The target is a DUF4833 domain-containing protein.

Target sequence: MPKKYFFLLFLNIHFITYGQENYPVPPKNSNSLFYIQHSNNFNTYVYDVNLKNSKLNTKKPIKEYRILYTKNAEVKPLTPTQKRLAYGMVLLNADDNSFKFRLAASSKLVFNLEKKNNRYKIFVNHNTTKIYLDRMFLNINGTGLSTEIKSVILYGKDYNTNKKIEIKVEDF

Starting minibinder sequence: MNFAQDSSSFSKLVKQIREKAKNGKSAEEIGEQLYDDLDGDVPGYDDESEAKRALTKQVKKLIASKSDNDEDLLKLVK

A model of the two together, with the target as the first chain:
Amino acid sequence: MPKKYFFLLFLNIHFITYGQENYPVPPKNSNSLFYIQHSNNFNTYVYDVNLKNSKLNTKKPIKEYRILYTKNAEVKPLTPTQKRLAYGMVLLNADDNSFKFRLAASSKLVFNLEKKNNRYKIFVNHNTTKIYLDRMFLNINGTGLSTEIKSVILYGKDYNTNKKIEIKVEDF
Amino acid sequence: MNFAQDSSSFSKLVKQIREKAKNGKSAEEIGEQLYDDLDGDVPGYDDESEAKRALTKQVKKLIASKSDNDEDLLKLVK
Repeated sequence: MPKKYFFLLFLNIHFITYGQENYPVPPKNSNSLFYIQHSNNFNTYVYDVNLKNSKLNTKKPIKEYRILYTKNAEVKPLTPTQKRLAYGMVLLNADDNSFKFRLAASSKLVFNLEKKNNRYKIFVNHNTTKIYLDRMFLNINGTGLSTEIKSVILYGKDYNTNKKIEIKVEDF
Repeated sequence: MNFAQDSSSFSKLVKQIREKAKNGKSAEEIGEQLYDDLDGDVPGYDDESEAKRALTKQVKKLIASKSDNDEDLLKLVK
């Protein structure tokens, strides 16, 4: 057996640059709202509408969880620290037909929960554009306790035309 | 998201770190608690020992500083 095992060993030490195209797509269900992925790894934060017997839980309208793609797609809740300081949804306003949230880590986007055609959706506003949000991608720099968001890409559909759109947010 | 994007979140974290140190916890103990609080998902580190050492180093810098300015503290731990 000549040198081919040695050649394969060299190939295995080559770093794979993670891009958006190589990310897993989390399963969808009738309660799915959107998900967040980031440049650090494939782990994904998923946001579903929180229904009990088809009725919205008005005290906690959104259910957040993680899919740990680095650990065989294990499904886990957010840790208390992740929820309180980073990826948790913070309720801002609750009216009969209107619930508004922000991420714990940022007030730059307001997430609007609405029911349309018997299905819950999230829309966000950025400048003059209103988008039904499908997912976000966070391009993150830094390590440990000191990370910085370089950019955010919002993926979804225009609220009025229902056409697919992508919006890059530089000042997130 | 990082803690710097919402100064309230980073300030809460710094307060917790400093309070634990005042109560006698070492930077190493605080770094290990932060590792556990993140379920080992520490940005930039796949290895547990490397992640814990990096967190300990950042905690030491935050404990040693007397500044309450979030921008200064974020620069310090970069």

No affinity or structure here has been measured; the complexes and outcomes are all computed predictions.

## Mutant 1: position 2

What is the net effect on binding when the starting binder takes N2→A? A predicted gain, and this mutant becomes the parent, the design on which further mutations are made.

In the binder's N-terminal loop, N2 rests against target T147 and hydrogen-bonds to its backbone. Alanine gives up that bond but touches both T147 and target I140, so a small nonpolar group may suit the spot better. Elsewhere, binder L13 meets target L85 and binder Q58 bonds to target S146, while binder D6 loses its salt bridge to target R102.

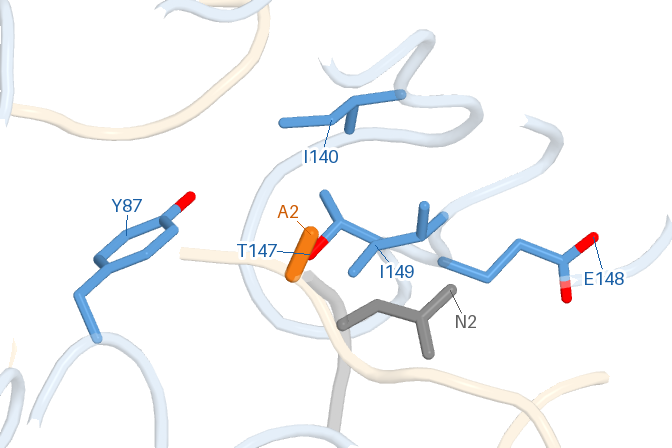
N2→A, with the old side chain in gray, the new one in orange, and target residues including I140 and T147 in blue. Throughout, dashed lines are the polar contacts of just the one model drawn; the text counts only contacts that most of the models share.

## Mutant 2: positions 6, 55 and 74

With D6→T, L55→Y and L74→A, does the binder still hold the target as well as before? No, its predicted hold is far weaker, and the parent stays.

Binder D6 hydrogen-bonds to target S107 and leans on K108, whereas threonine finds no lasting partner. In helix 3, tyrosine keeps leucine's contact with target G144 but loses L145. In helix 4, alanine hardly reaches target S146. The whole binder also shifts, and the damage cannot be assigned to any one mutation.

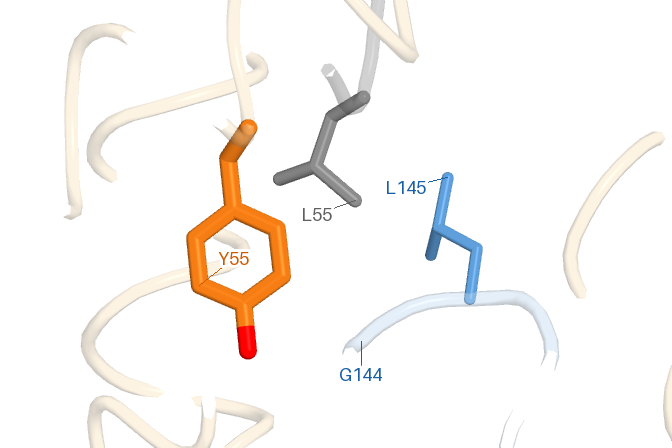
L55→Y beside target G144 and L145.

## Mutant 3: positions 2, 9 and 16

Is the mutant carrying A2→M, S9→W and Q16→E a stronger binder than the parent, or a weaker one? A weaker one, by prediction, so it is set aside.

Methionine lies against target L145 instead of I140. In helix 1, tryptophan still touches target L85 but loses serine's hydrogen bonds to the target backbone at L85 and A104. Glutamate gains a salt bridge to target R84. Any benefit from that charge pair seems outweighed by the two bulkier residues.

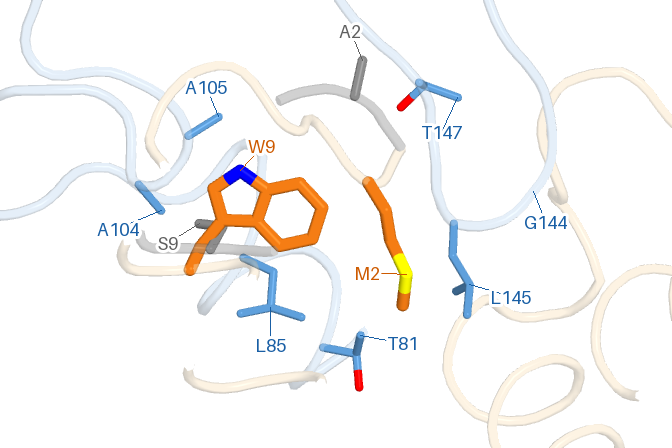
A2→M and S9→W with target L85, A104, L145 and T147.

## Mutant 4: positions 6, 7 and 37

How would D6→N, S7→K and D37→A change engagement with the target? They are predicted to weaken it greatly, and none is kept.

In the parent, binder D6 and S7 hydrogen-bond to target S107 and the A105 backbone, respectively, while D37 in helix 2 contacts target T79 and T81. The mutant cannot be placed reliably, so its contacts are unknown. Removing two negative charges and adding a positive one may be unfavorable against a site rich in lysine and arginine.

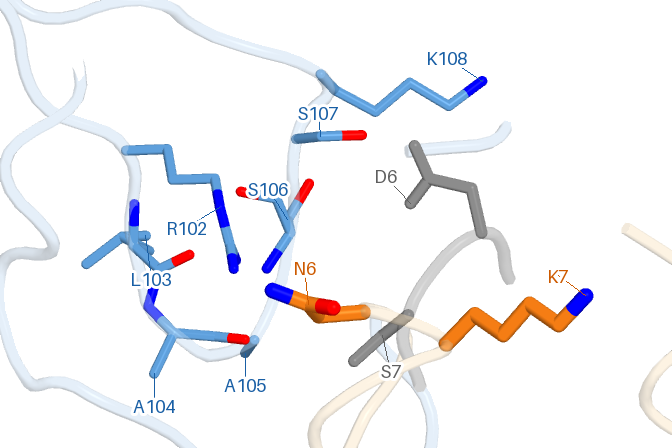
D6→N and S7→K laid onto the parent's pose, near target A105, S107 and K108.

## Mutant 5: positions 2, 4 and 58

What is the net effect of giving the parent A2→W, A4→Y and Q58→M? A large loss in predicted binding, so the parent stands.

Despite its size, tryptophan only grazes the target. Binder A4 shares a backbone hydrogen bond with target A105, but tyrosine lies along target L145, S146 and T147 instead. In helix 3, methionine still touches L145 but cannot replace glutamine's hydrogen bonds to target T143, L145 and S146. Both a crowded N-terminal loop and the missing bonds could contribute.

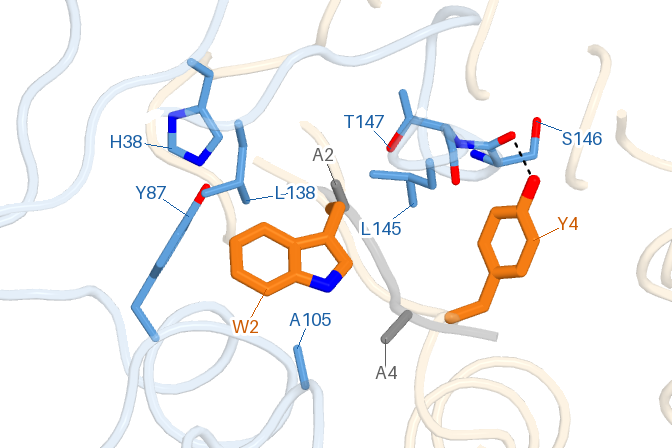
A2→W and A4→Y with target A105, L145, S146 and T147.

## Mutant 6: positions 4, 6 and 38

Does a mutant with A4→I, D6→E and L38→A hold on as well as the parent? No, it is modelled to hold far less well and is dropped.

Position 4 switches its backbone bond from target A105 to T147, and binder M1 loses its own bond to T147. Glutamate preserves hydrogen bonding to target S107. In helix 2, both leucine and alanine only skim the target. The rearranged N-terminus may be costly, or L38 may support the binder's own fold.

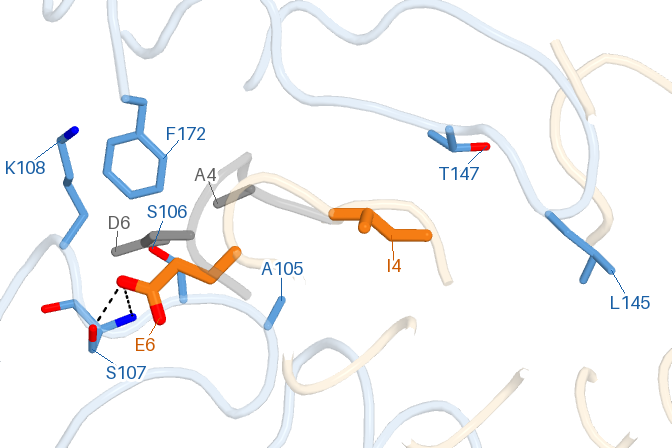
D6→E and A4→I with target A105, S106, S107 and T147.

## Mutant 7: positions 39, 45 and 77

Do D39→P, Y45→S and V77→Y make a stronger binder or a weaker one? A far weaker one in the prediction, and the parent is retained.

Binder D39, in the loop after helix 2, forms salt bridges with target R66 and K76, which uncharged proline cannot do. Binder Y45 brushes target T143 and G144, and V77 in helix 4 sits against target S146. The mutant has no dependable pose, so losing the charge pairs is only one plausible cause.

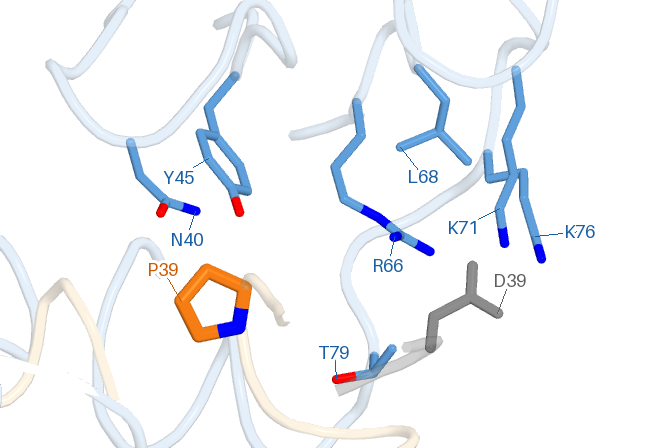
D39→P laid onto the parent's pose, near target R66 and K76.

## Mutant 8: position 38

How would L38→F alone change engagement? It leaves predicted engagement about the same, and leucine stays.

Leucine in helix 2 makes only glancing contact with target T81 and Q82. Phenylalanine settles against T81, and its backbone hydrogen-bonds to Q82. The position appears to accept another large hydrophobic residue, though the closer contact brings no clear reward.

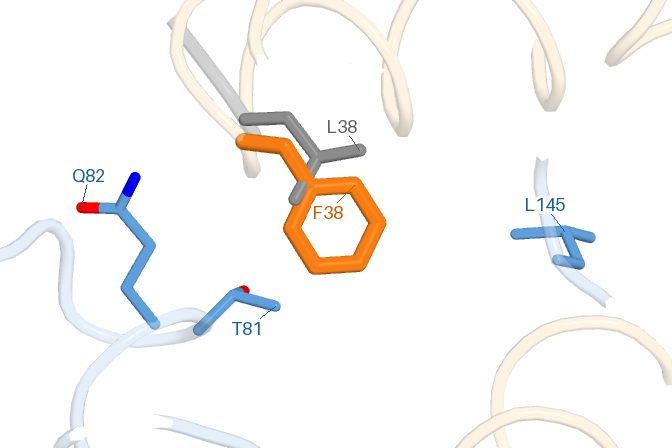
L38→F with target T81, Q82 and L145.

## Mutant 9: position 16

What is the net effect of Q16→M on binding? Essentially none is predicted, so the parent keeps glutamine.

This helix 1 glutamine just reaches target R84, and methionine has no consistent contact at all. Exchanging one neutral side chain for another at the interface's edge probably leaves little to gain or lose.

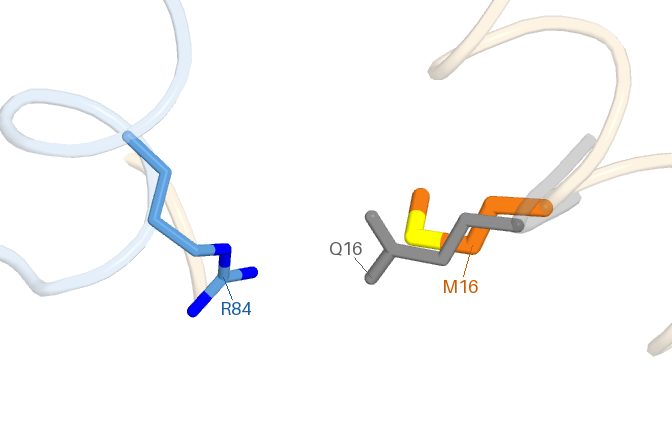
Q16→M near target R84.

## Mutant 10: positions 9, 58 and 62

With S9→L, Q58→S and L62→Y, does the binder hold on as well as before? Yes, about as well by prediction, though it does not replace the parent.

Positions 9 and 58 both lose their hydrogen bonds to the target, and tyrosine in helix 3, like the leucine before it, only brushes target L145. Binder L13 and L34 also part from L145. New contacts may compensate: binder F3 meets L145, and the backbones of binder M1 and A4 bond to target N40 and L85.

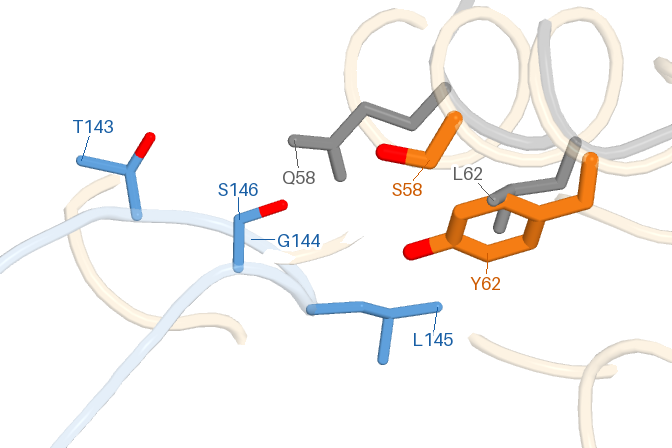
Q58→S and L62→Y beside target T143, G144, L145 and S146.

## Mutant 11: positions 2, 4 and 38

Which better describes the mutant with A2→V, A4→H and L38→S, stronger or weaker than the parent? It is computed to be weaker and is not carried forward.

Valine touches target I149 in place of I140 and T147. Histidine lies against target T147 and E148, giving up the backbone bond to A105, while serine scarcely reaches target Q82. Added bulk may displace the N-terminal loop, although a polar residue at position 38 could also hurt.

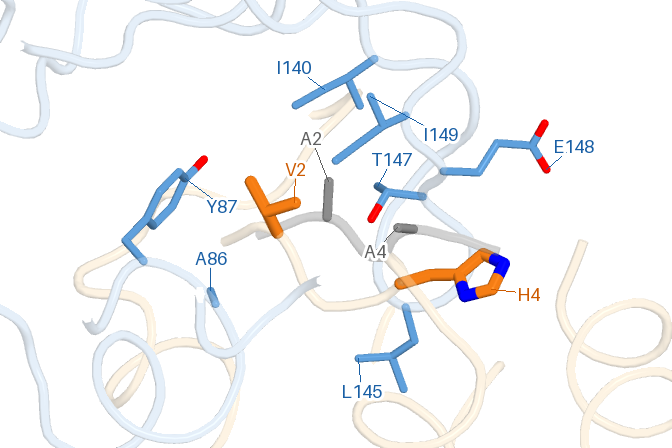
A2→V and A4→H with target I140, T147, E148 and I149.

## Mutant 12: positions 9, 12 and 70

How would S9→V, K12→R and D70→P change engagement? They strengthen it in the prediction, and this mutant becomes the parent.

Valine gives up serine's hydrogen bonds but offers a nonpolar surface to target L85. Arginine touches L85 more lightly than lysine does, and position 70 in helix 4 has no regular target partner in either form. At the N-terminus, binder M1 bonds to target Y87, binder F3 meets target L145, and binder A4 meets target S146. A better-seated loop could explain the gain, but no single mutation can claim it.

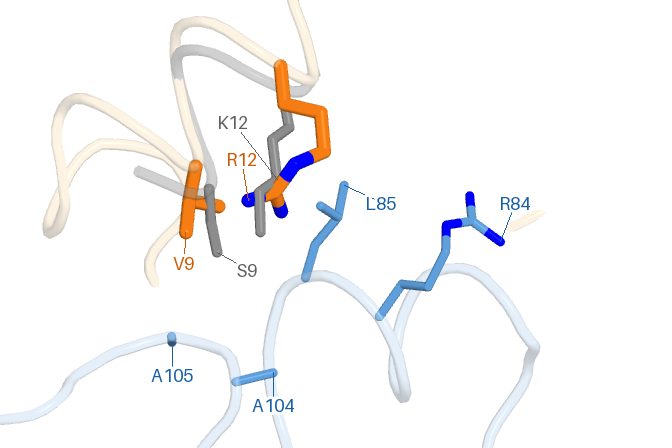
S9→V and K12→R with target R84, L85, A104 and A105.

## Mutant 13: position 38

What is the net effect when the new parent takes L38→R? A large predicted loss in binding, so leucine remains.

Both side chains touch the target only lightly, leucine at T79, T81 and Q82, arginine at Q82, G144 and L145, so direct contacts explain little. However, binder M1 loses its hold on target Q82, A86 and T147, and binder F3 finds new partners. A charge at this normally hydrophobic position may disturb the surrounding packing.

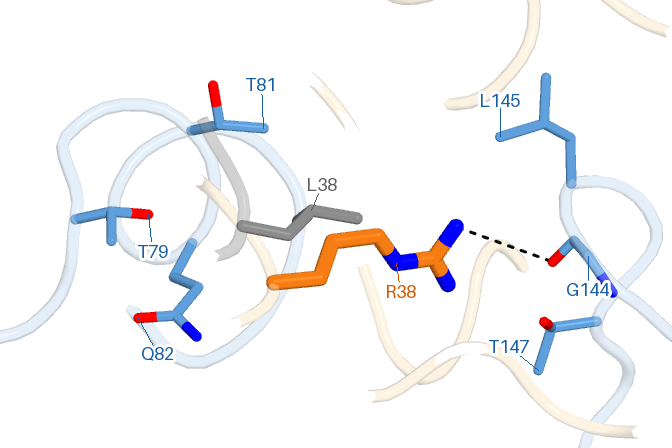
L38→R with target T79, T81, Q82, G144 and L145.

## Mutant 14: positions 2, 5 and 16

Does the binder hold on as well after A2→G, Q5→H and Q16→E? Yes, and it is predicted to hold even better, making this the next parent.

Glycine loosens alanine's contact with target E148 and I149, while histidine preserves glutamine's hydrogen bonds to the target backbone at I149 and F172. Glutamate gives position 16 a salt bridge to target R84, and binder L74 gains contact with target E148. The charge pair is an appealing explanation, but it also forms in mutant 3, so any benefit seems to depend on the accompanying mutations.

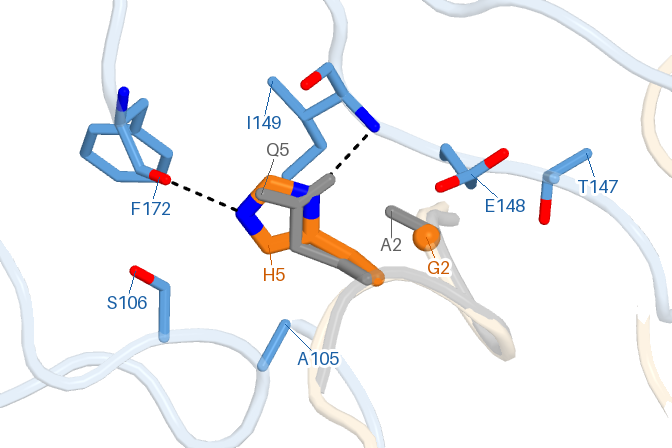
Q5→H and A2→G with target T147, E148, I149 and F172.

## Mutant 15: position 4

Does A4→H alone give a stronger binder than the parent, or a weaker one? A much weaker one, as modelled, and alanine is kept.

In this parent, binder A4 nestles against target S146 and bonds backbone to backbone with T147. Histidine touches target I149 instead, and binder M1 and F3 also lose backbone bonds to T147. Alanine's small size probably lets the whole segment lie close to the target.

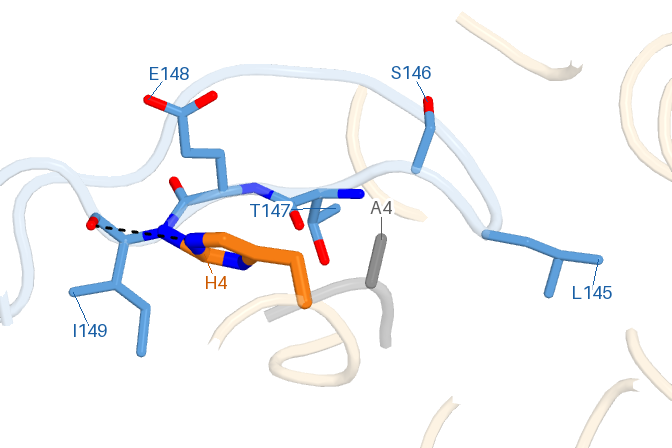
A4→H beside target S146, T147 and I149.

## Mutant 16: position 45

How would the binder mutation Y45→S, on its own, change engagement? It sharply weakens predicted engagement, so the parent is unchanged.

The tyrosine, in the loop between helices 2 and 3, rests on target T143, a contact that serine does not maintain. Farther away, binder M1 leaves target Q82 and binder F3 loses a bond to target T147. The ring may both cover T143 and brace its own loop.

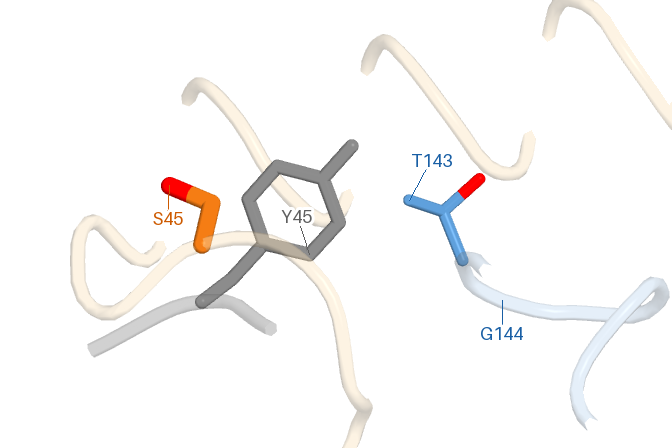
Y45→S beside target T143 and G144.

## What the target wants

The best design is mutant 14, predicted to bind far better than the start, with a confidently modelled interface. It carries N2→G, Q5→H, S9→V, K12→R, Q16→E and D70→P.

Final sequence: MGFAHDSSVFSRLVKEIREKAKNGKSAEEIGEQLYDDLDGDVPGYDDESEAKRALTKQVKKLIASKSDNPEDLLKLVK

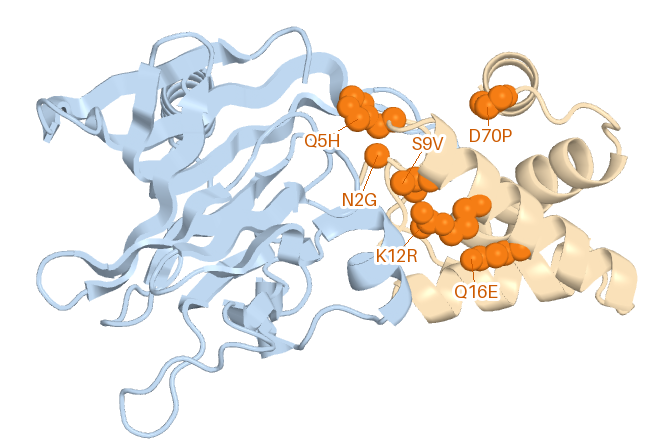
The final complex, with the target in pale blue, the binder in pale orange, and side chains that differ from the start as orange spheres.

The predictions favor an N-terminal loop whose backbone bonds to target T147 through binder M1, F3 and A4, with small residues at positions 2 and 4. They favor nonpolar cover for two target leucines: binder F3 and V9 on L85, and binder F3, L34 and L55 on L145. Around these, binder E16 pairs with target R84, binder D39 with target R66 and K76, and binder K78 with target E148, though none of these pairs is tested alone.

The clearest advice comes from single mutations: keep alanine at binder position 4, a large hydrophobic residue at 38 and tyrosine at 45, and avoid histidine, arginine and serine there, respectively. Combined mutations also argue, less firmly, against bulk at position 2 and against replacing binder D6 or D39.